# Nanobody substitutions against an XRE family transcriptional regulator

The target was an XRE family transcriptional regulator from the Bacteroidota/Chlorobiota group, and the sequence used may represent one domain of it.

Target sequence: MSKSVVKSEIELFAINKAKKLREEANLSQSELAFKLGVSNGFIGQVESIKFPSKYNLDHIDKLALIFNCSPKEFLPELPINKNSEEFLL

The starting nanobody was modelled on a site formed by the target's N-terminal segment, one face of the following helix, and a nearby loop. The site had a hydrophobic center bordered by charged side chains.

Starting nanobody sequence: EVQLVESGGGLVQPGGSLRLSCAASGFNFDYSLMSWVRQAPGKGLEWVATILFDNDNTDYVDSVKGRFTISRDNAKKSLYLQMNSLRAEDTAVYYCAKLLGLNAEIESRGQGTLVTVSS

This is the structural model for those sequences.
Amino acid sequence: MSKSVVKSEIELFAINKAKKLREEANLSQSELAFKLGVSNGFIGQVESIKFPSKYNLDHIDKLALIFNCSPKEFLPELPINKNSEEFLL
Amino acid sequence: EVQLVESGGGLVQPGGSLRLSCAASGFNFDYSLMSWVRQAPGKGLEWVATILFDNDNTDYVDSVKGRFTISRDNAKKSLYLQMNSLRAEDTAVYYCAKLLGLNAEIESRGQGTLVTVSS
């Protein structure tokens, strides 16, 4: 039985955006980890299916600084969860 | 609307190979957790393989490791399963699935494509 993936879609959106920006800037995972002030392996874990690691809001703010963009770039324009029956759709 | 369309199934002898394809539309494929699941006759759904982001970020059920390769082409919004060294126990309907990231539950799947491995 494989490990469960514990990253939500909103978390994956942010991770994908940071991954694309990192690749566009030609940064290795270790180089981004250094700039973010996290352990050498953290970015690799965040980007991996095998680990539950994800960015918190403080990470998002600092990623926006590193990549010179708005923190809003790491969130979708609209809510991802379109089936929100609990919220009186 | 999420649409997933599988193809590439067929009849093959033990030891043979098949490549399954899945055309995806109606969602943001690039960051979606995509999977192949299968259902053998009279059995429940079995998870086979999952892929996230790119082709280096994959996981497999033990029984297919070394024989099956999941891959994706984000530009074409397509998911693939290369199946080598096929065995009779691989006989099943194979489904392309979009998973819910938090719980790994199936959000959507296609109609399936039948793979029959028999001598």

Residues are numbered sequentially along each chain, without an antibody numbering scheme. At the center, binder Y31, L33, T50, L52 and F53 covered a patch that included target L12, F13, I15 and I49. Around it, binder D30, D54, D59 and K98 formed salt bridges with target K20, K19, K50 and E9, respectively.

All structures and outcomes here came from computational prediction, and none was measured. Each variant was made from the best design so far and compared with it, and its substitutions were carried forward only where stated.

1. G101E put an acidic side chain on a CDR3 glycine that had lightly brushed target V5 through S8. The variant ranked lower than the starting design. It could not be placed on the target with confidence, so there were no new contacts to interpret. The loop may have needed glycine's small size or backbone freedom to lie beside this segment.

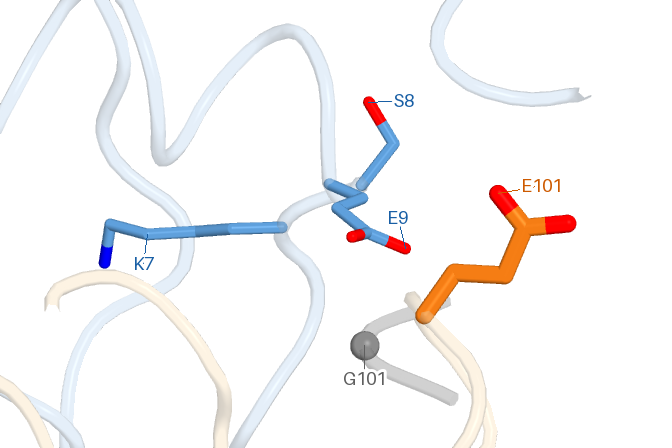
G101E is shown near target K7, S8 and E9, with the old residue in gray, the new side chain in orange and target residues in blue. Dashes in these pictures mark polar contacts in a single prediction; the discussion ignores those that don't recur across predictions.

2. F53Y added a hydroxyl to the CDR2 ring that rested against I15, N16 and K19 of the target helix. Predicted affinity decreased, and no reliable pose emerged. One plausible reason is that the hydroxyl would have been partly buried without a hydrogen-bond partner to replace water.

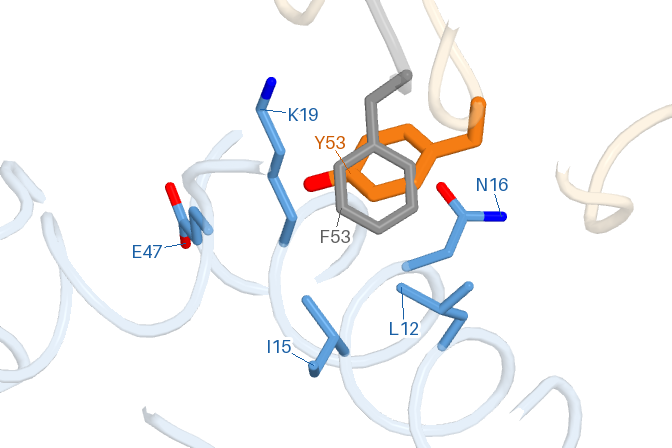
F53Y is shown with target L12, I15, N16, K19 and E47.

3. L102I moved the branch point of a CDR3 side chain that only grazed target V5 through S8. The substitution was predicted to be harmless but brought no advantage, so leucine stayed. Isoleucine made only a glancing contact with target K7, suggesting that neither isomer contributed much packing in this design.

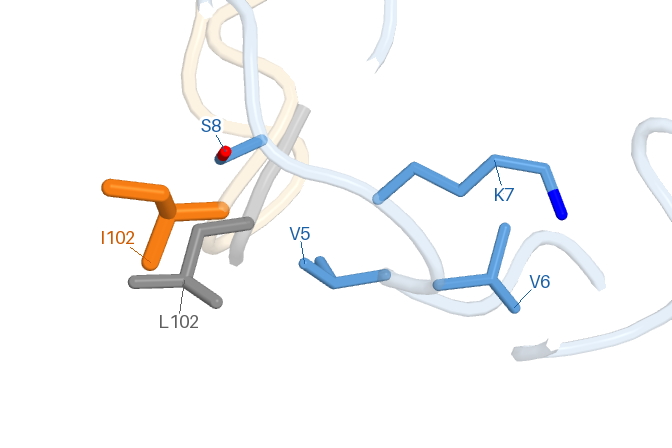
L102I is shown beside target V5, V6, K7 and S8.

4. Y31K replaced the CDR1 tyrosine lying across target L12, F13 and N16 with a flexible, positively charged residue. This variant ranked worse, and its position on the target was uncertain. Lysine probably could not cover that largely nonpolar stretch of helix as a broad aromatic ring did.

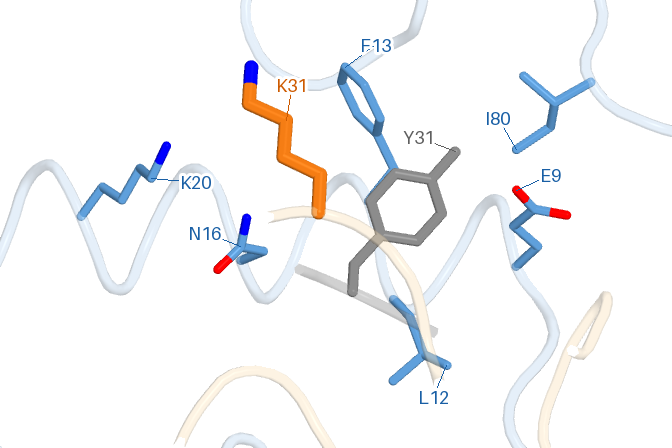
Y31K is shown with target E9, L12, F13, N16, K20 and I80.

5. Y31D/N57G changed the same tyrosine together with a CDR2 asparagine, which had hydrogen-bonded to the backbone of target E47 and I49 and leaned on target S48 and I49. The pair was computed to be unfavorable. No dependable complex was obtained, and the two effects could not be separated. Losing the ring would fit the result for Y31K, but glycine also removed a side chain that had gripped the target loop.

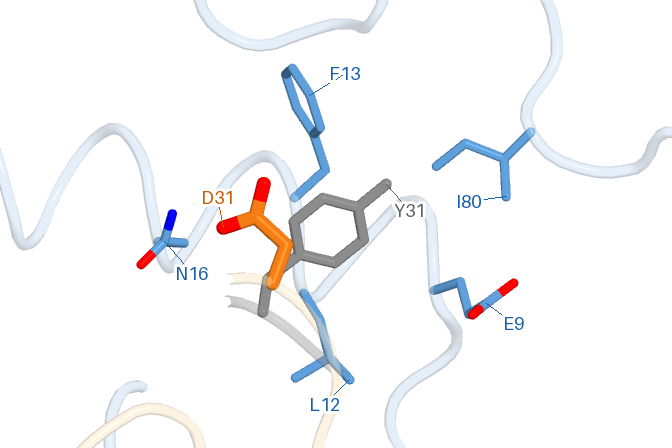
Y31D is shown near target L12, F13 and N16, with the variant superimposed on the earlier design's pose.

6. L33A trimmed a CDR1 leucine that contacted target V5 and I49. The variant ranked far higher and became the best design so far. Alanine itself only skimmed target L12, but binder L102 now settled against target K7 and I49, while binder W47 lost its contact with target S2. The larger side chain had probably kept CDR3 from seating, so giving up its contacts let another residue make better ones.

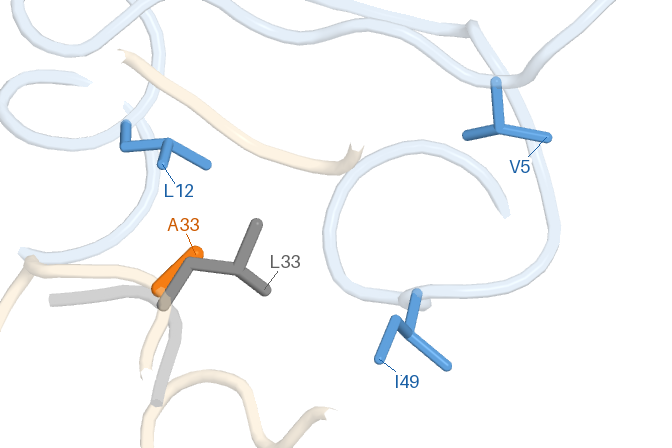
L33A is shown with target V5, L12 and I49.

7. L52H, made with L33A in place, introduced an imidazole where a CDR2 leucine had bridged target L12 and I49. Predicted affinity fell sharply, and the binder had no well-defined placement. A flat, polar ring was probably a poor match for the space between two aliphatic side chains.

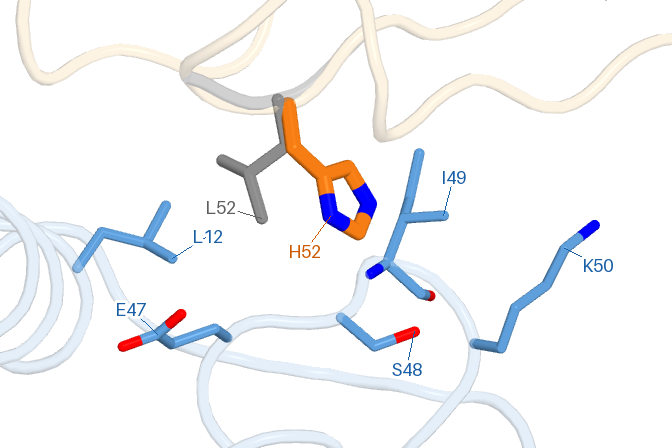
L52H is shown near target L12 and E47 through K50, with the variant overlaid on the earlier design's pose.

8. G101L gave a bulky hydrophobic side chain to the CDR3 glycine, which now lay lightly against target K7, S8, E9 and L12. It ranked far worse and yielded no trustworthy pose. Since glutamate had also been unfavorable here, limited room or backbone geometry seemed a likelier explanation than charge.

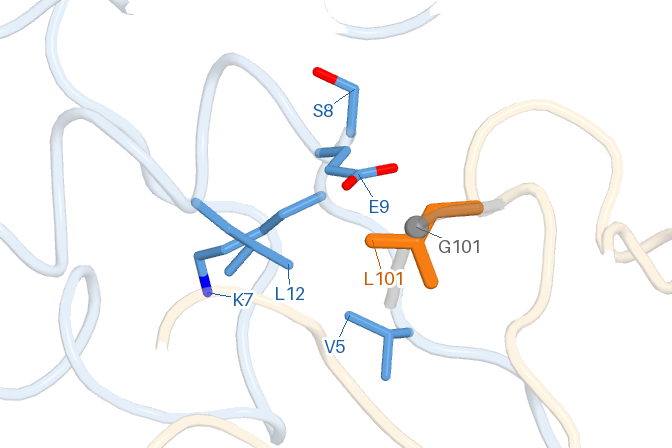
G101L is shown with target V5, K7, S8, E9 and L12.

9. T50I exchanged a CDR2 threonine touching target I49 for a larger, fully nonpolar residue. The substitution was predicted to be very harmful. Isoleucine still touched target I49 and also reached target M1, while binder V37 and W47 met target L88 and binder L100 met target K82. These added contacts did not explain the result, although threonine's smaller size or its hydroxyl may have mattered.

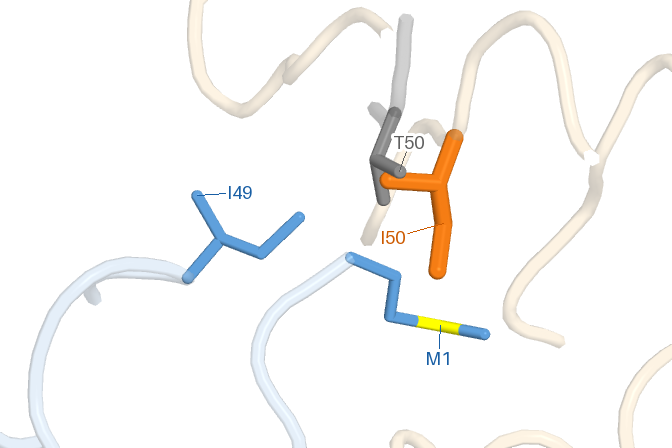
T50I is shown beside target M1 and I49.

10. K98R/L102D altered two CDR3 residues. The lysine had formed a salt bridge with target E9, and the leucine had lain against target K7 and I49, its backbone hydrogen-bonded to that of K7. The variant ranked far lower, with no convincing pose. Aspartate beside a hydrophobic side chain could have been costly, and arginine could have disturbed the salt bridge geometry, but neither substitution was tested alone.

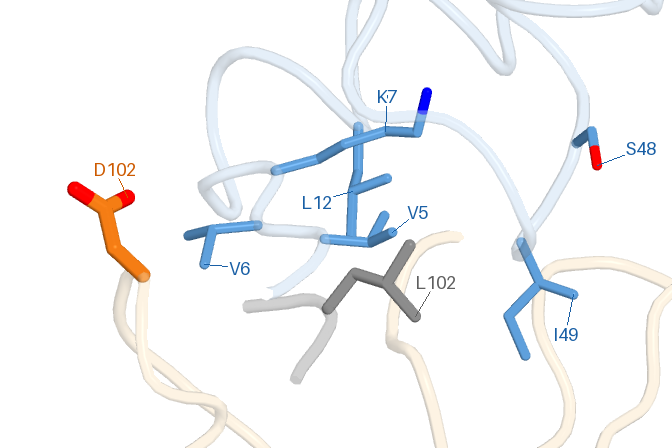
L102D is shown near target V5, V6, K7 and I49, with the variant placed on the earlier design's pose.

11. D30S/T58I removed the CDR1 aspartate paired with target K20 and changed a CDR2 threonine at the fringe of target I49 and K50. Together they lowered predicted affinity. Serine only brushed target N16, and isoleucine remained peripheral. Binder L52 and F53 lost their packing against target L12 and I15, respectively, while contacts appeared with target K82, L88 and L89. A looser hold on the helix may have outweighed those gains, though the blame could not be assigned to either substitution.

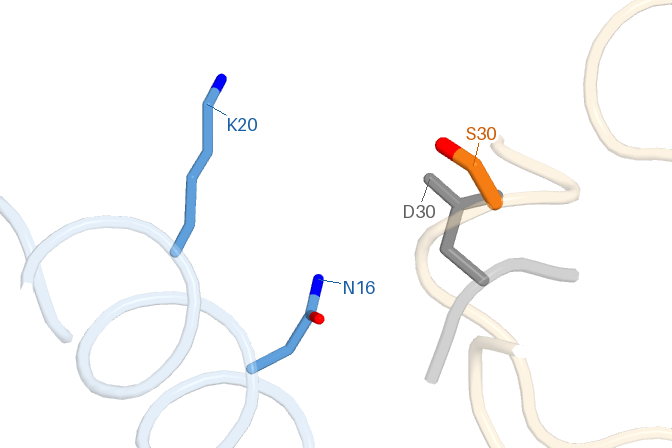
D30S is shown with target N16 and K20.

12. L52I swapped the leucine spanning target L12 and I49 for its β-branched isomer. This was computed to be favorable, and it joined L33A in the best design so far. Isoleucine kept both partners, and binder N57 lost its packing against target S48, so the contacts offered no clear explanation. Taken with L52H, the result suggested a preference for an aliphatic side chain, with isoleucine perhaps fitting more closely.

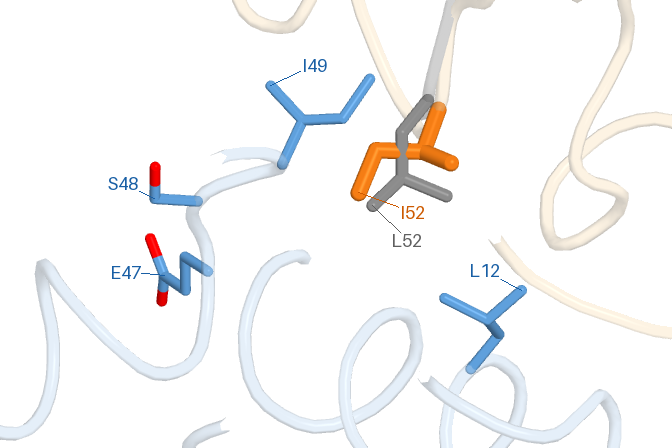
L52I is shown with target L12, E47, S48 and I49.

13. N103Q/E105K lengthened a CDR3 asparagine that hydrogen-bonded to the backbone of target S2 and V5, and reversed the charge of a nearby glutamate that had no consistent target partner. The variant ranked higher, and both substitutions were carried forward. Glutamine rested on target V5, and lysine lay against S84 and F87 in the target's C-terminal tail. Binder Y31, V37 and L45 also picked up contacts with target L12, L88 and E86, respectively. A positive charge may have suited the acidic tail, but the lysine formed no salt bridge, and neither substitution could be credited separately.

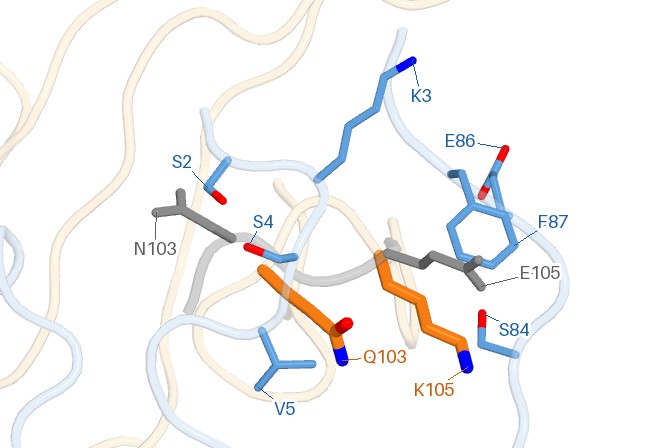
N103Q/E105K is shown with target S2 through V5, S84, E86 and F87.

14. K98N replaced the CDR3 lysine paired with target E9 by a shorter, neutral amide. Predicted affinity dropped steeply, and the complex could no longer be modelled with confidence. Loss of the salt bridge was the likely cause. Binder E107 also sat near target E9, so the lysine may have been offsetting repulsion between the two acids.

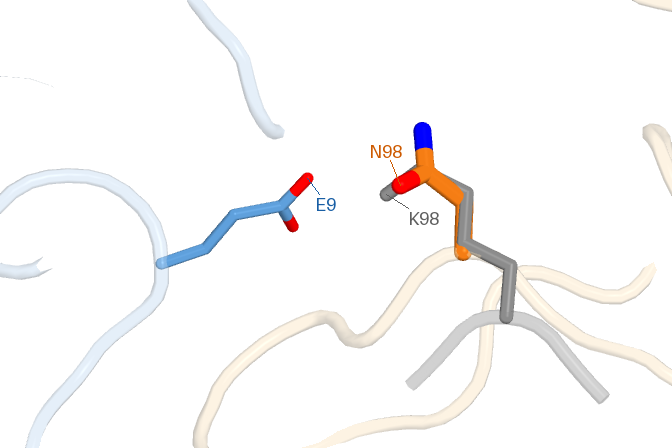
K98N is shown beside target E9.

15. I106Y placed an aromatic ring at a CDR3 position whose isoleucine had nestled against target E86 and L88, with backbone hydrogen bonds to target S84 and E86. The variant ranked much worse. The pose shifted, with tyrosine contacting target L89 and pairing its backbone with target F87. Binder V37 and W47 also met target L89, while binder D30 lost its salt bridge to target K20 and binder Y31 lost contact with target E9. The larger residue seemed to change the register of the tail at the expense of contacts on the helix.

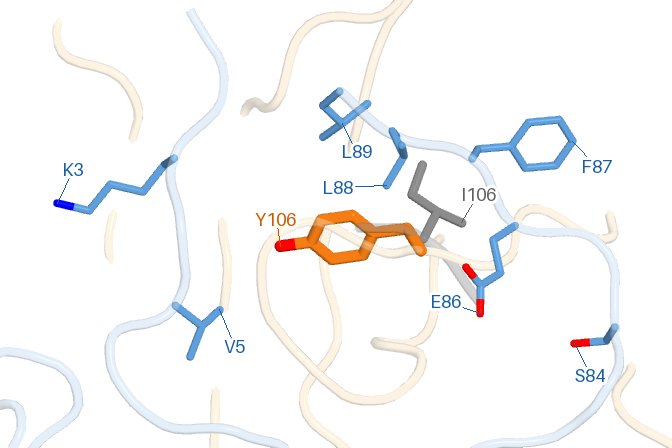
I106Y is shown with target K3, V5, S84 and E86 through L89.

16. Q103F turned the CDR3 glutamine resting on target V5 into a phenylalanine. It was computed to be strongly unfavorable. The ring contacted target K3 and I49 instead, and binder L100 gained a backbone hydrogen bond with target E9. Binder Y31, V37 and L100, however, lost their packing against target L12, L88 and K82, respectively. Accommodating the ring probably disturbed the fit along both helix and tail.

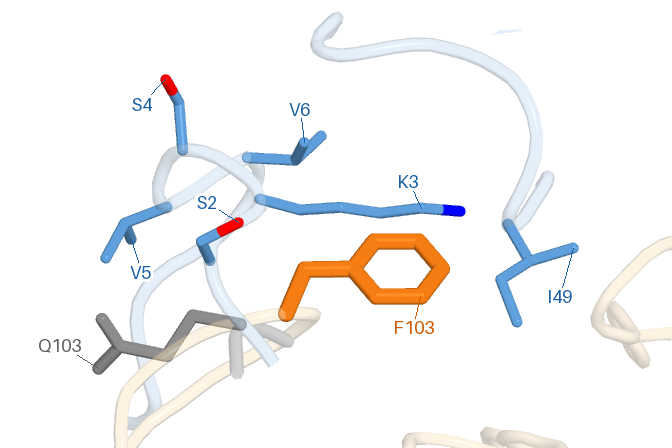
Q103F is shown with target S2 through V6 and I49.

17. L102Y enlarged the CDR3 leucine that sat against target V6, K7 and I49 and shared backbone hydrogen bonds with the first two. This variant ranked far below the best design so far. Tyrosine made only faint contacts with the target's N-terminal segment, and the backbone pairing disappeared. Binder Y31 traded target E9 and L12 for K17, and binder D30 lost its packing against target K20. The ring was probably too large or too polar for the space leucine had filled.

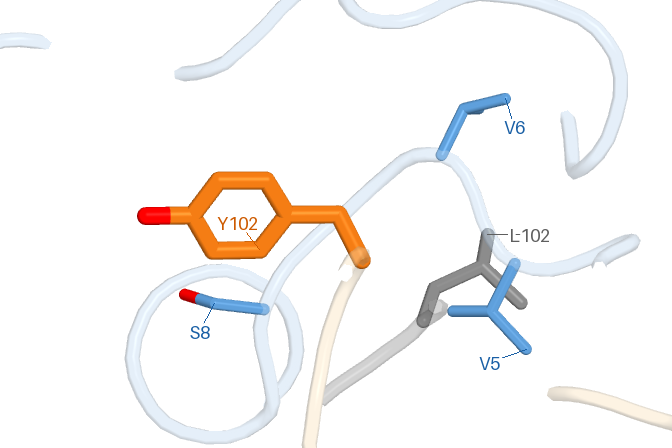
L102Y is shown near target V5, V6 and S8, with the previous binder superimposed on the new pose.

The best design overall was variant 13, which carried L33A/L52I/N103Q/E105K. It ranked far higher than the starting nanobody, and its interface was predicted with confidence.

Final nanobody sequence: EVQLVESGGGLVQPGGSLRLSCAASGFNFDYSAMSWVRQAPGKGLEWVATIIFDNDNTDYVDSVKGRFTISRDNAKKSLYLQMNSLRAEDTAVYYCAKLLGLQAKIESRGQGTLVTVSS

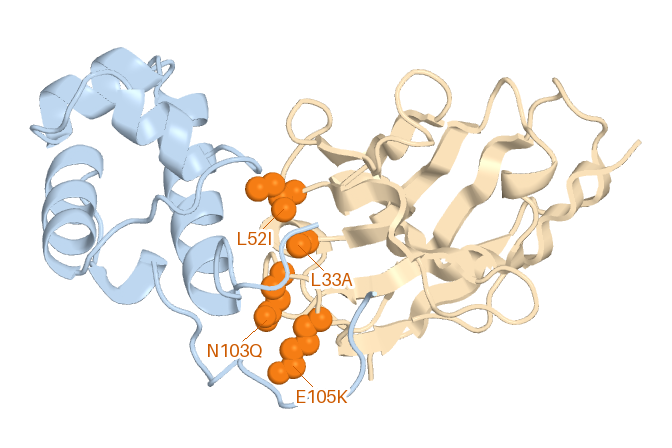
The final complex is shown with the target in pale blue, the binder in pale orange and the side chains of L33A/L52I/N103Q/E105K as orange spheres.

Against this target, the predictions favored a closely fitted hydrophobic center. Binder Y31 and F53 supplied aromatic rings for the target helix, isoleucine at binder position 52 spanned target L12 and I49, and threonine was preferred to isoleucine at position 50. Small residues mattered too, with alanine favored at binder position 33 and glycine at 101, apparently allowing binder L102 to reach target I49 and pair with the N-terminal backbone.

Around that center, the favored design kept complementary charges: binder K98 against target E9, which had the most direct support, and binder D30, D54 and D59 against target K20, K19 and K50. It also held both ends of the target chain. Binder Q103 and K105, favored as a pair, touched the N-terminal segment and the tail, respectively, while binder A104, I106 and framework residues V37, L45, W47 and R109 added to the hold on the tail.

The predictions argued against charge at binder position 31, added polarity at 52 or 53, a side chain at 101, loss of the positive charge at 98, and aromatic bulk at 102, 103 or 106. New contacts alone were a poor guide, since several lower-ranked variants gained them. The favored changes preserved the packing on the target helix and the salt bridges around it.